Editing a minibinder against a large polyvalent protein-associated domain-containing protein

The target is a large polyvalent protein-associated domain-containing protein from Pseudomonadota.

Target sequence: MQLTQSHIERINRLWLAMSCDKWDESKHPRAANGQFGKGSGNSPEKKSSNTEIPSLKGNELGSYKDMKELRQKARLYALNFTGKSFANSETGNEISVAMSGVKHTIAGASEDLVKTIPAIPDLIRTATLLETKPDKHGDVNSLGVEIYQAKLSVGGREREIIMTVKHWKDGRRYYDHGYMKR

Starting binder, the first parent sequence: SLDDEIEQLFSEIIGFLDLSVVLIEAYFAAHGGNVPPEVKKAYDRALMMRQALRNQRSRFRKLPLDEKRELFGFLKYAKAAVDIGADKDAQ

Predicted starting complex, target first:
Amino acid sequence: MQLTQSHIERINRLWLAMSCDKWDESKHPRAANGQFGKGSGNSPEKKSSNTEIPSLKGNELGSYKDMKELRQKARLYALNFTGKSFANSETGNEISVAMSGVKHTIAGASEDLVKTIPAIPDLIRTATLLETKPDKHGDVNSLGVEIYQAKLSVGGREREIIMTVKHWKDGRRYYDHGYMKR
Amino acid sequence: SLDDEIEQLFSEIIGFLDLSVVLIEAYFAAHGGNVPPEVKKAYDRALMMRQALRNQRSRFRKLPLDEKRELFGFLKYAKAAVDIGADKDAQ
């Protein structure tokens, strides 16, 4: 039983498969249009008062040499919370997070935005609902789009995150996209 | 069943990562904690992947069918990546 270079290469190959876009998304429609059956059993975990701004140090994704590696780590980190729902403290709305929303957020995103991925559960919990509006694209499965705003401290610097949440006919709410306000 | 197929893929991939962690930790013990950068990087990656997969494995049965299908495709892709070069390790 010994560590070989071939074994290290297999670890790294698995990392690439799990953390990048080589998996073919084009044959899997977004979950939003196939969700008429209720997914059961994931209850949100509601543990904090929402009077404090969530905080990151800014290094939760670890070291990286370029944006490709940073996005890989963000996708891997998000697997710790995808498939869960989180309750927004202000509205009581349960918002699910799937990998598709995380991928949407990190695609083409700035370094600063990608570094906020670890906070998504806390951002959902503490956000303020700003508005609810119809889906601009007229998706027959959509009840509308909800816009939330949250504050986040990253390394002591306060940032504002806007989150778009799709509300579907079956009652499910999915985190769709996040971006930095300015 | 789809659940059984997903469970089997988790078992195989997590089993590979469990072995990977054991091998790397034995390497560190044998070399007095000397940490070559490439081995340290592989260790950190294996730990991160294993944690993420264990979390998904613990709750996938409750996912809606469409999300289970996505997970299944993801795990098949990951398993194929692990299998590349496996024959070389048998020598």

All structures and binding changes here are computed predictions, not laboratory measurements.

Trial 1. Problem: Binder Met48, in helix 2, rests against target Trp15, Lys73, Leu76 and Tyr77, while the binder's loop residue Leu63 grazes target Gly83. Do Met48Leu and Leu63His together strengthen predicted binding? Solution: No, it stays about the same, and the parent sequence stands. Leu48 keeps only Trp15, and His63 still grazes Gly83. The wider reach of methionine seems dispensable here.

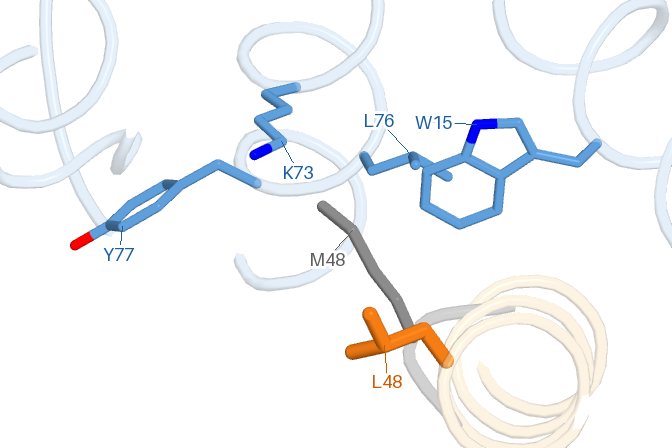
Met48Leu, with the old side chain gray, the new one orange, and target Trp15, Lys73, Leu76 and Tyr77 blue. Throughout, dashed lines are the polar contacts of just the one model drawn; some don't hold up in repeat predictions, and the text doesn't count them.

Trial 2. Problem: In binder helix 2, Met49 nestles among target Leu14, Trp15, Met18 and Leu76. Binder Arg59 hydrogen-bonds to the target backbone at Leu79 and Thr82 and lies against like-charged Lys84. Should Met49Phe with Arg59Tyr be considered a gain-of-binding variant? Solution: No, predicted binding falls sharply, and both edits are dropped. The binder cannot be placed reliably, so no contacts explain the loss.

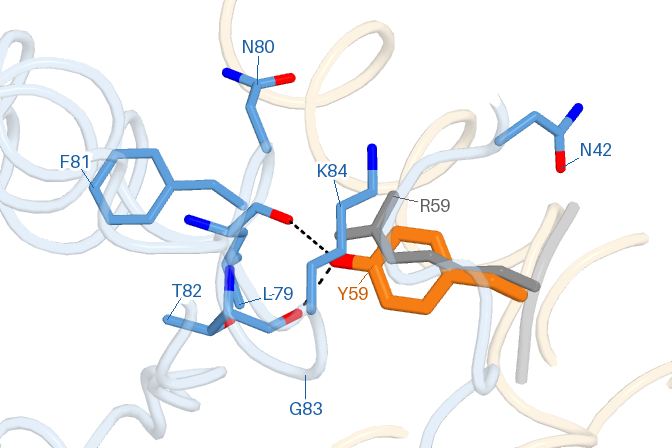
Arg59Tyr beside the target stretch from Leu79 to Lys84.

Trial 3. Problem: Binder Asp66, in helix 3, has no consistent partner on the target. Tag Asp66Asn as better, worse or tie. Solution: A predicted tie, so Asp66 stays. Asn66 brushes target Ala32, while binder Arg59 and Glu67 lose hydrogen bonds at little apparent cost.

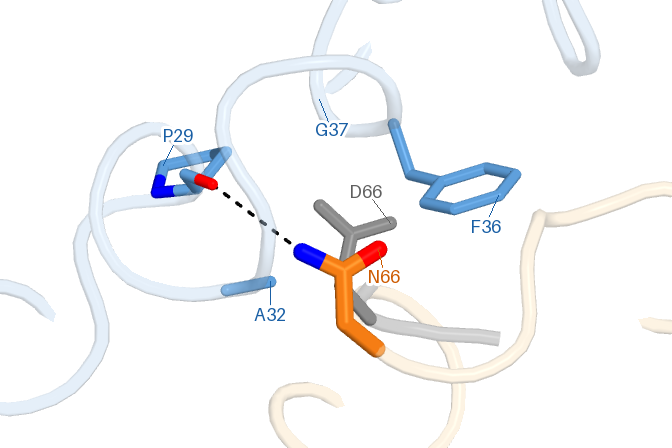
Asp66Asn near target Pro29, Ala32, Phe36 and Gly37, with the old binder overlaid on the new placement.

Trial 4. Problem: Binder Leu19, in helix 1, touches target Met1 and His7. Does Leu19Lys strengthen binding? Solution: No, modelled binding hardly changes, and the edit is left out. Lys19 keeps His7 but not Met1, which suggests that this contact with the tip of the target chain matters little.

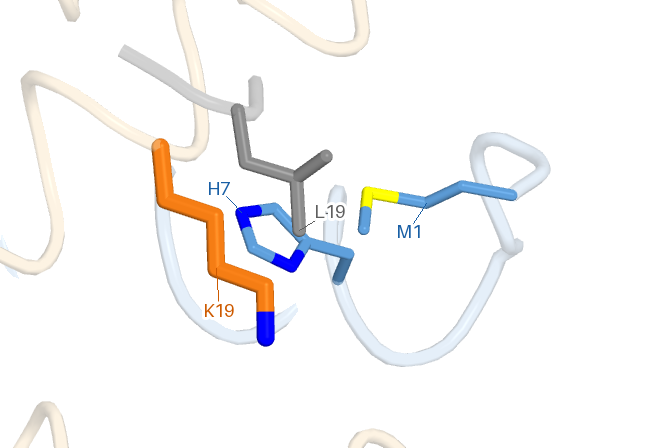
Leu19Lys with target Met1 and His7.

Trial 5. Problem: Binder Arg45, in helix 2, hydrogen-bonds to target Asn12 and leans on Trp15. Is Arg45Phe a gain-of-binding variant? Solution: No, it is predicted to lose binding, so Arg45 remains. Phe45 keeps Trp15, but its ring cannot make the hydrogen bond, and neighbouring binder Met48 loses target Trp15, Lys73 and Tyr77. Either loss could contribute.

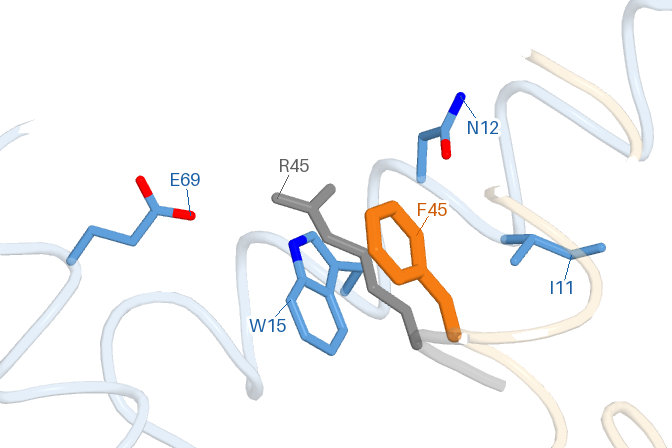
Arg45Phe with target Ile11, Asn12, Trp15 and Glu69.

Trial 6. Problem: Binder Leu63 skims target Gly83, and binder Ile84, in helix 3, contacts target Arg13. Is Leu63Met with Ile84Pro better, worse or a tie? Solution: Better in the prediction, and both edits enter the parent sequence. Met63 has no stable contact, while Pro84 meets target Arg10. The backbone of binder Asp83 gains a hydrogen bond to target Arg13, though binder Asp89 loses its bonds to target Ser6 and Arg10. Proline may reshape this end of the helix, but neither edit is tested alone.

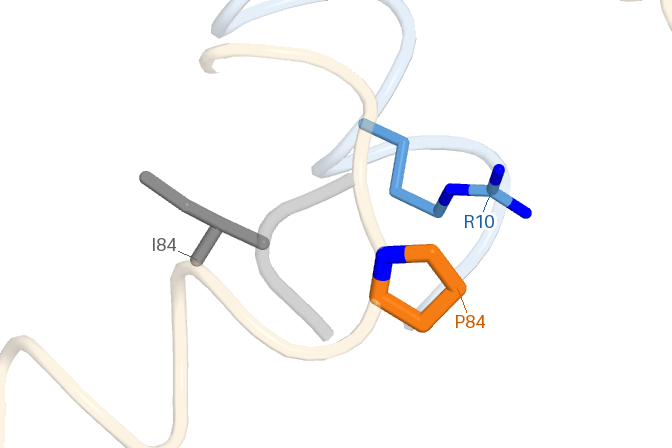
Ile84Pro near target Arg10, with the old binder overlaid on the new placement.

Trial 7. Problem: Binder Met49 sits among target Leu14, Trp15, Met18 and Leu76. Binder Arg59 now bonds to the target backbone at Leu79, Asn80 and Thr82 and touches Phe81 and Lys84. Do Met49Phe and Arg59Leu strengthen binding? Solution: No, predicted binding gets weaker, and neither is kept. Phe49 retains methionine's partners and Leu59 only Lys84, while binder Ile13, Phe16 and Leu17 all lose target Leu14. The rigid ring may crowd helix 1 away, although the missing hydrogen bonds could also matter.

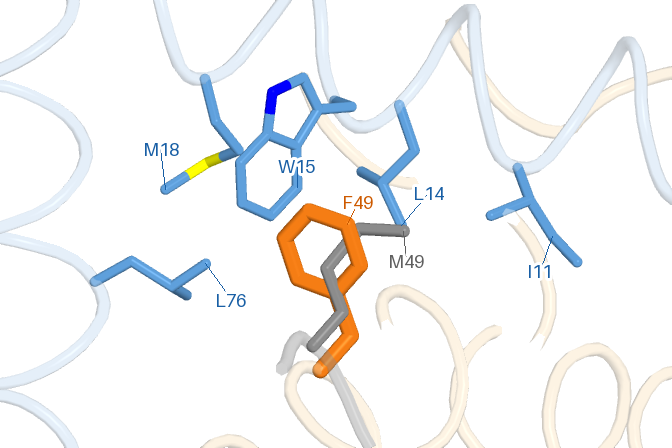
Met49Phe among target Ile11, Leu14, Trp15, Met18 and Leu76.

Trial 8. Problem: Binder Pro84 lies against target Arg10. Should Pro84Arg count as a gain-of-binding variant? Solution: Yes, the predicted gain is large, and Arg84 joins the parent sequence. It lies against target Arg13 despite their shared positive charge. Arginines can stack, and removing proline may relax the helix, but the contacts alone do not explain so large a gain.

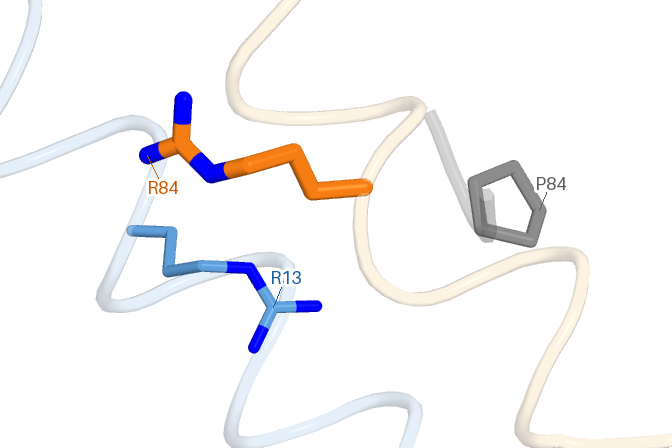
Pro84Arg near target Arg13, with the old binder overlaid on the new placement.

Trial 9. Problem: Binder Val82, in helix 3, touches target Leu14, and its backbone hydrogen-bonds to target Arg10. Tag Val82Pro as better, worse or tie. Solution: Far worse by prediction, so Val82 stays. No dependable arrangement of the complex emerges. Proline restricts the backbone and lacks an amide hydrogen, so it plausibly distorts a turn that engages the target directly.

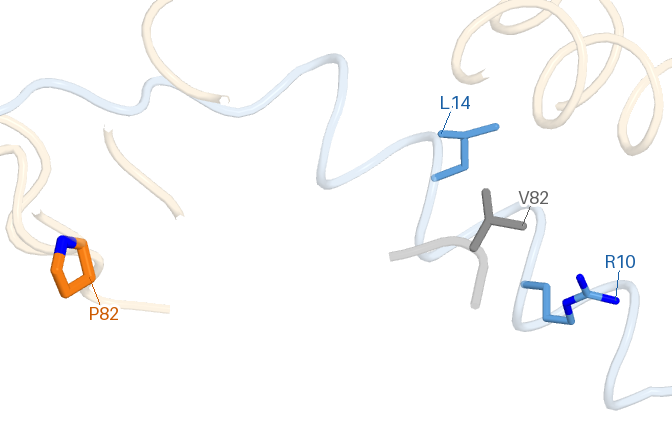
Val82Pro overlaid on the parent's placement, with target Arg10 and Leu14.

Trial 10. Problem: Binder Arg84 sits against like-charged target Arg13. Does Arg84Met strengthen binding? Solution: No, computed binding weakens, and Arg84 is retained. Met84 still touches Arg13, with no charge conflict. Arginine's polar head therefore seems to offer something that a long neutral chain does not, though the contacts do not reveal what.

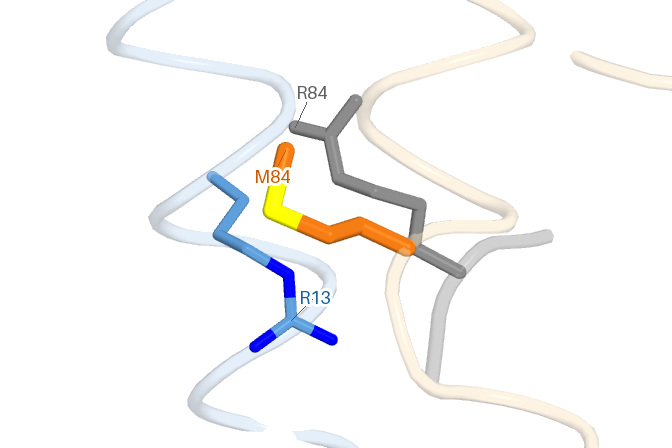
Arg84Met with target Arg13.

Trial 11. Problem: Binder Met49 contacts target Leu14, Trp15, Met18 and Leu76, while binder Phe74, in helix 3, covers target Met18 and Leu79. Is Met49Leu with Phe74Ile a gain-of-binding variant? Solution: No, the predicted loss is large, and both edits are discarded. Leu49 keeps the same partners, whereas Ile74 holds Met18 but trades Leu79 for target Trp23. Shorter, branched side chains may fit this hydrophobic surface less snugly, but their separate effects are unknown.

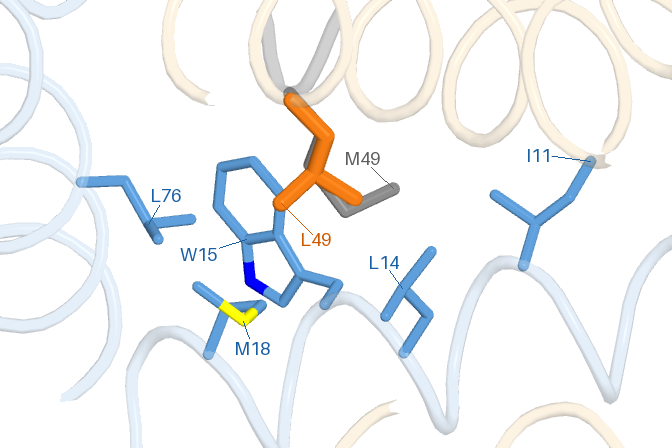
Met49Leu among target Ile11, Leu14, Trp15, Met18 and Leu76.

Trial 12. Problem: Binder Ile13, in helix 1, touches target Leu14, and binder Asp89, in helix 3, touches target Ser6. Is Ile13Phe with Asp89Ser better, worse or a tie? Solution: Worse as modelled, leaving the parent sequence unchanged. Phe13 keeps Leu14, Ser89 has no lasting contact, and binder Val82 loses its backbone bond to target Arg10. A looser hold by the end of helix 3 is one possible cause.

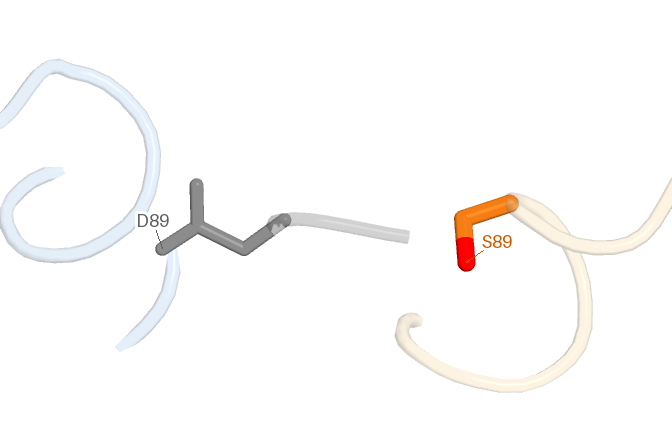
Asp89Ser, with the old binder overlaid on the new placement and no target residue near enough to draw.

Trial 13. Problem: Binder Met48 now touches target Trp15 and Lys73, while binder Arg59 bonds to the target backbone at Leu79, Asn80 and Thr82. Do Met48Trp and Arg59Leu strengthen binding? Solution: No, predicted binding is about level, and neither is adopted. Trp48 spreads across target Trp15, Leu61, Lys73, Leu76 and Tyr77 and hydrogen-bonds to the Lys73 backbone. Leu59 touches only target Lys84. Added packing at one position may offset lost hydrogen bonds at the other.

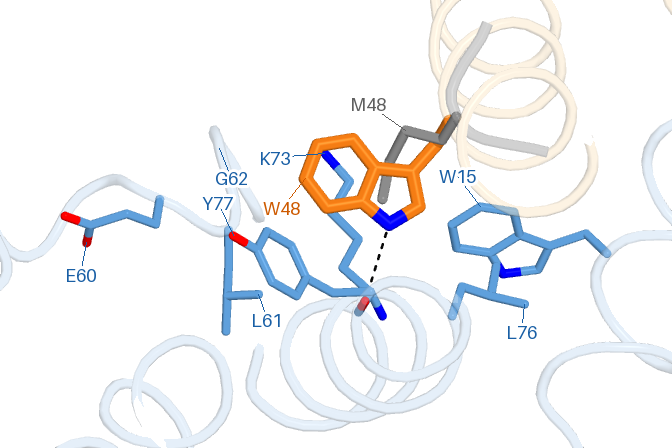
Met48Trp with target residues including Trp15, Leu61, Lys73, Leu76 and Tyr77.

Trial 14. Problem: Binder Met48 again starts against target Trp15 and Lys73. Should Met48Val be considered a gain-of-binding variant? Solution: No, expected binding drops steeply, so Met48 stays. Val48 makes no consistent contact, and binder Met49 loses target Leu76. Methionine, leucine and tryptophan all reach Trp15, so valine is probably too short. It is also less suited to a helix.

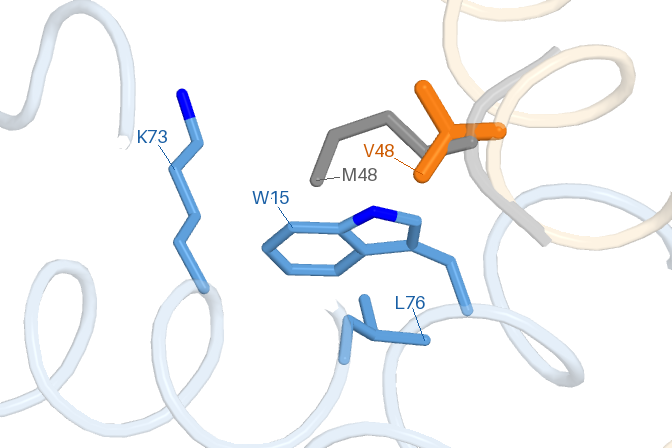
Met48Val with target Trp15, Lys73 and Leu76.

Trial 15. Problem: Binder Phe74 covers target Met18 and Leu79, and binder Asp89 meets target Ser6. Tag Phe74Asp with Asp89Thr as better, worse or tie. Solution: Worse in the prediction, and neither edit is carried forward. Asp74 instead touches target Trp23 and bonds to the backbone of target Asp24, bringing negative charges together. Thr89 has no regular partner. Lost hydrophobic packing and repulsion are plausible causes, though the edit at 89 may contribute.

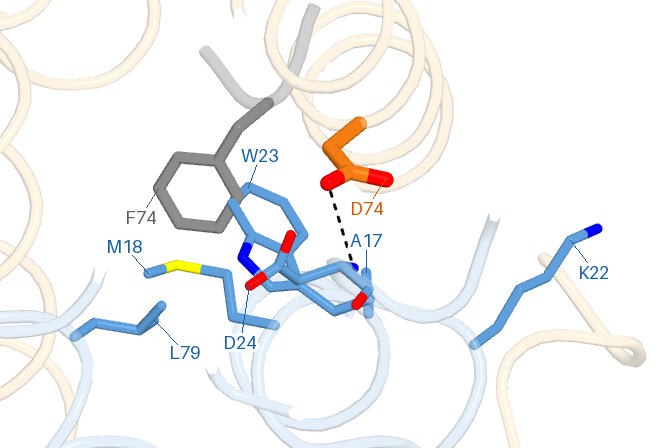
Phe74Asp with target residues including Met18, Trp23, Asp24 and Leu79.

Trial 16. Problem: Binder Arg45 engages target Asn12 and Trp15. Binder Arg59 bonds to the target backbone at Leu79, Asn80 and Thr82 and touches Phe81 and Lys84. Do Arg45Tyr and Arg59Tyr strengthen binding? Solution: Yes, predicted binding strengthens, and both are kept. Tyr45 lies against target Trp15 and Lys73 and hydrogen-bonds to Glu69. Tyr59 keeps the backbone bonds to target Leu79 and Thr82 while resting along Thr82, Gly83 and Lys84. Binder Asp44 also gains a salt bridge to target Lys73. Tyrosine may suit both sites by pairing a ring with a hydrogen-bonding tip, though neither edit can take sole credit.

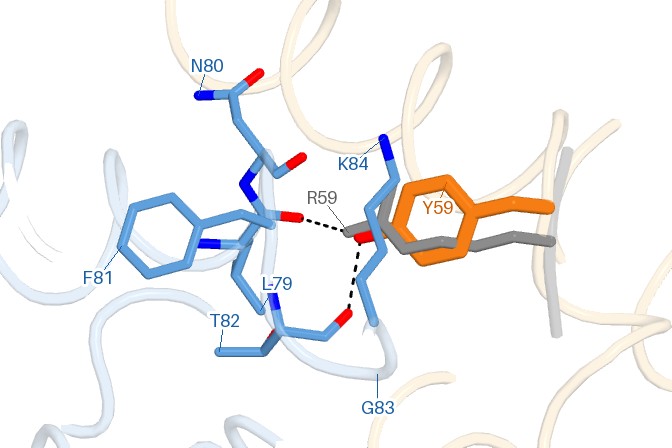
Arg59Tyr with target Leu79, Asn80, Phe81, Thr82, Gly83 and Lys84.

The best design comes from trial 16 and is predicted to bind far better than the start. It carries Arg45Tyr, Arg59Tyr, Leu63Met and Ile84Arg, the last reached by way of proline.

Final sequence: SLDDEIEQLFSEIIGFLDLSVVLIEAYFAAHGGNVPPEVKKAYDYALMMRQALRNQRSYFRKMPLDEKRELFGFLKYAKAAVDRGADKDAQ

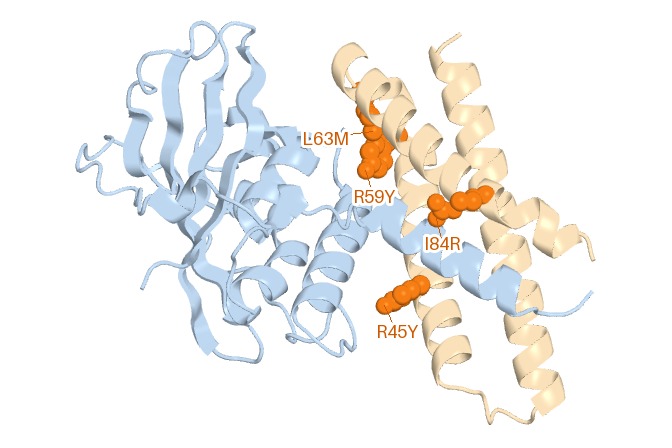
The whole final complex, with the target pale blue, the binder pale orange and side chains that differ from the start as orange spheres.

What does this target want from a binder? The predictions favor broad hydrophobic coverage of target Leu14, Trp15, Met18, Leu76 and Leu79. Binder position 48 needs a side chain long enough to reach Trp15. Binder Met49 and Phe74 are best retained, since every variant replacing either fares worse, although each also carries another edit. In binder helix 1, Phe16, Ser20 and Leu23 line the start of the target chain but are untested, while position 19 tolerates lysine.

Around that core, the predictions favor side chains that both pack and hydrogen-bond, as the paired tyrosines at binder positions 45 and 59 do. They prefer arginine to proline or methionine at binder position 84, despite nearby target Arg13, and tentatively support keeping binder Asp89 near target Ser6 and Arg10. In the binder, they argue against valine at 48, phenylalanine at 45, proline at 82 and probably a negative charge at 74.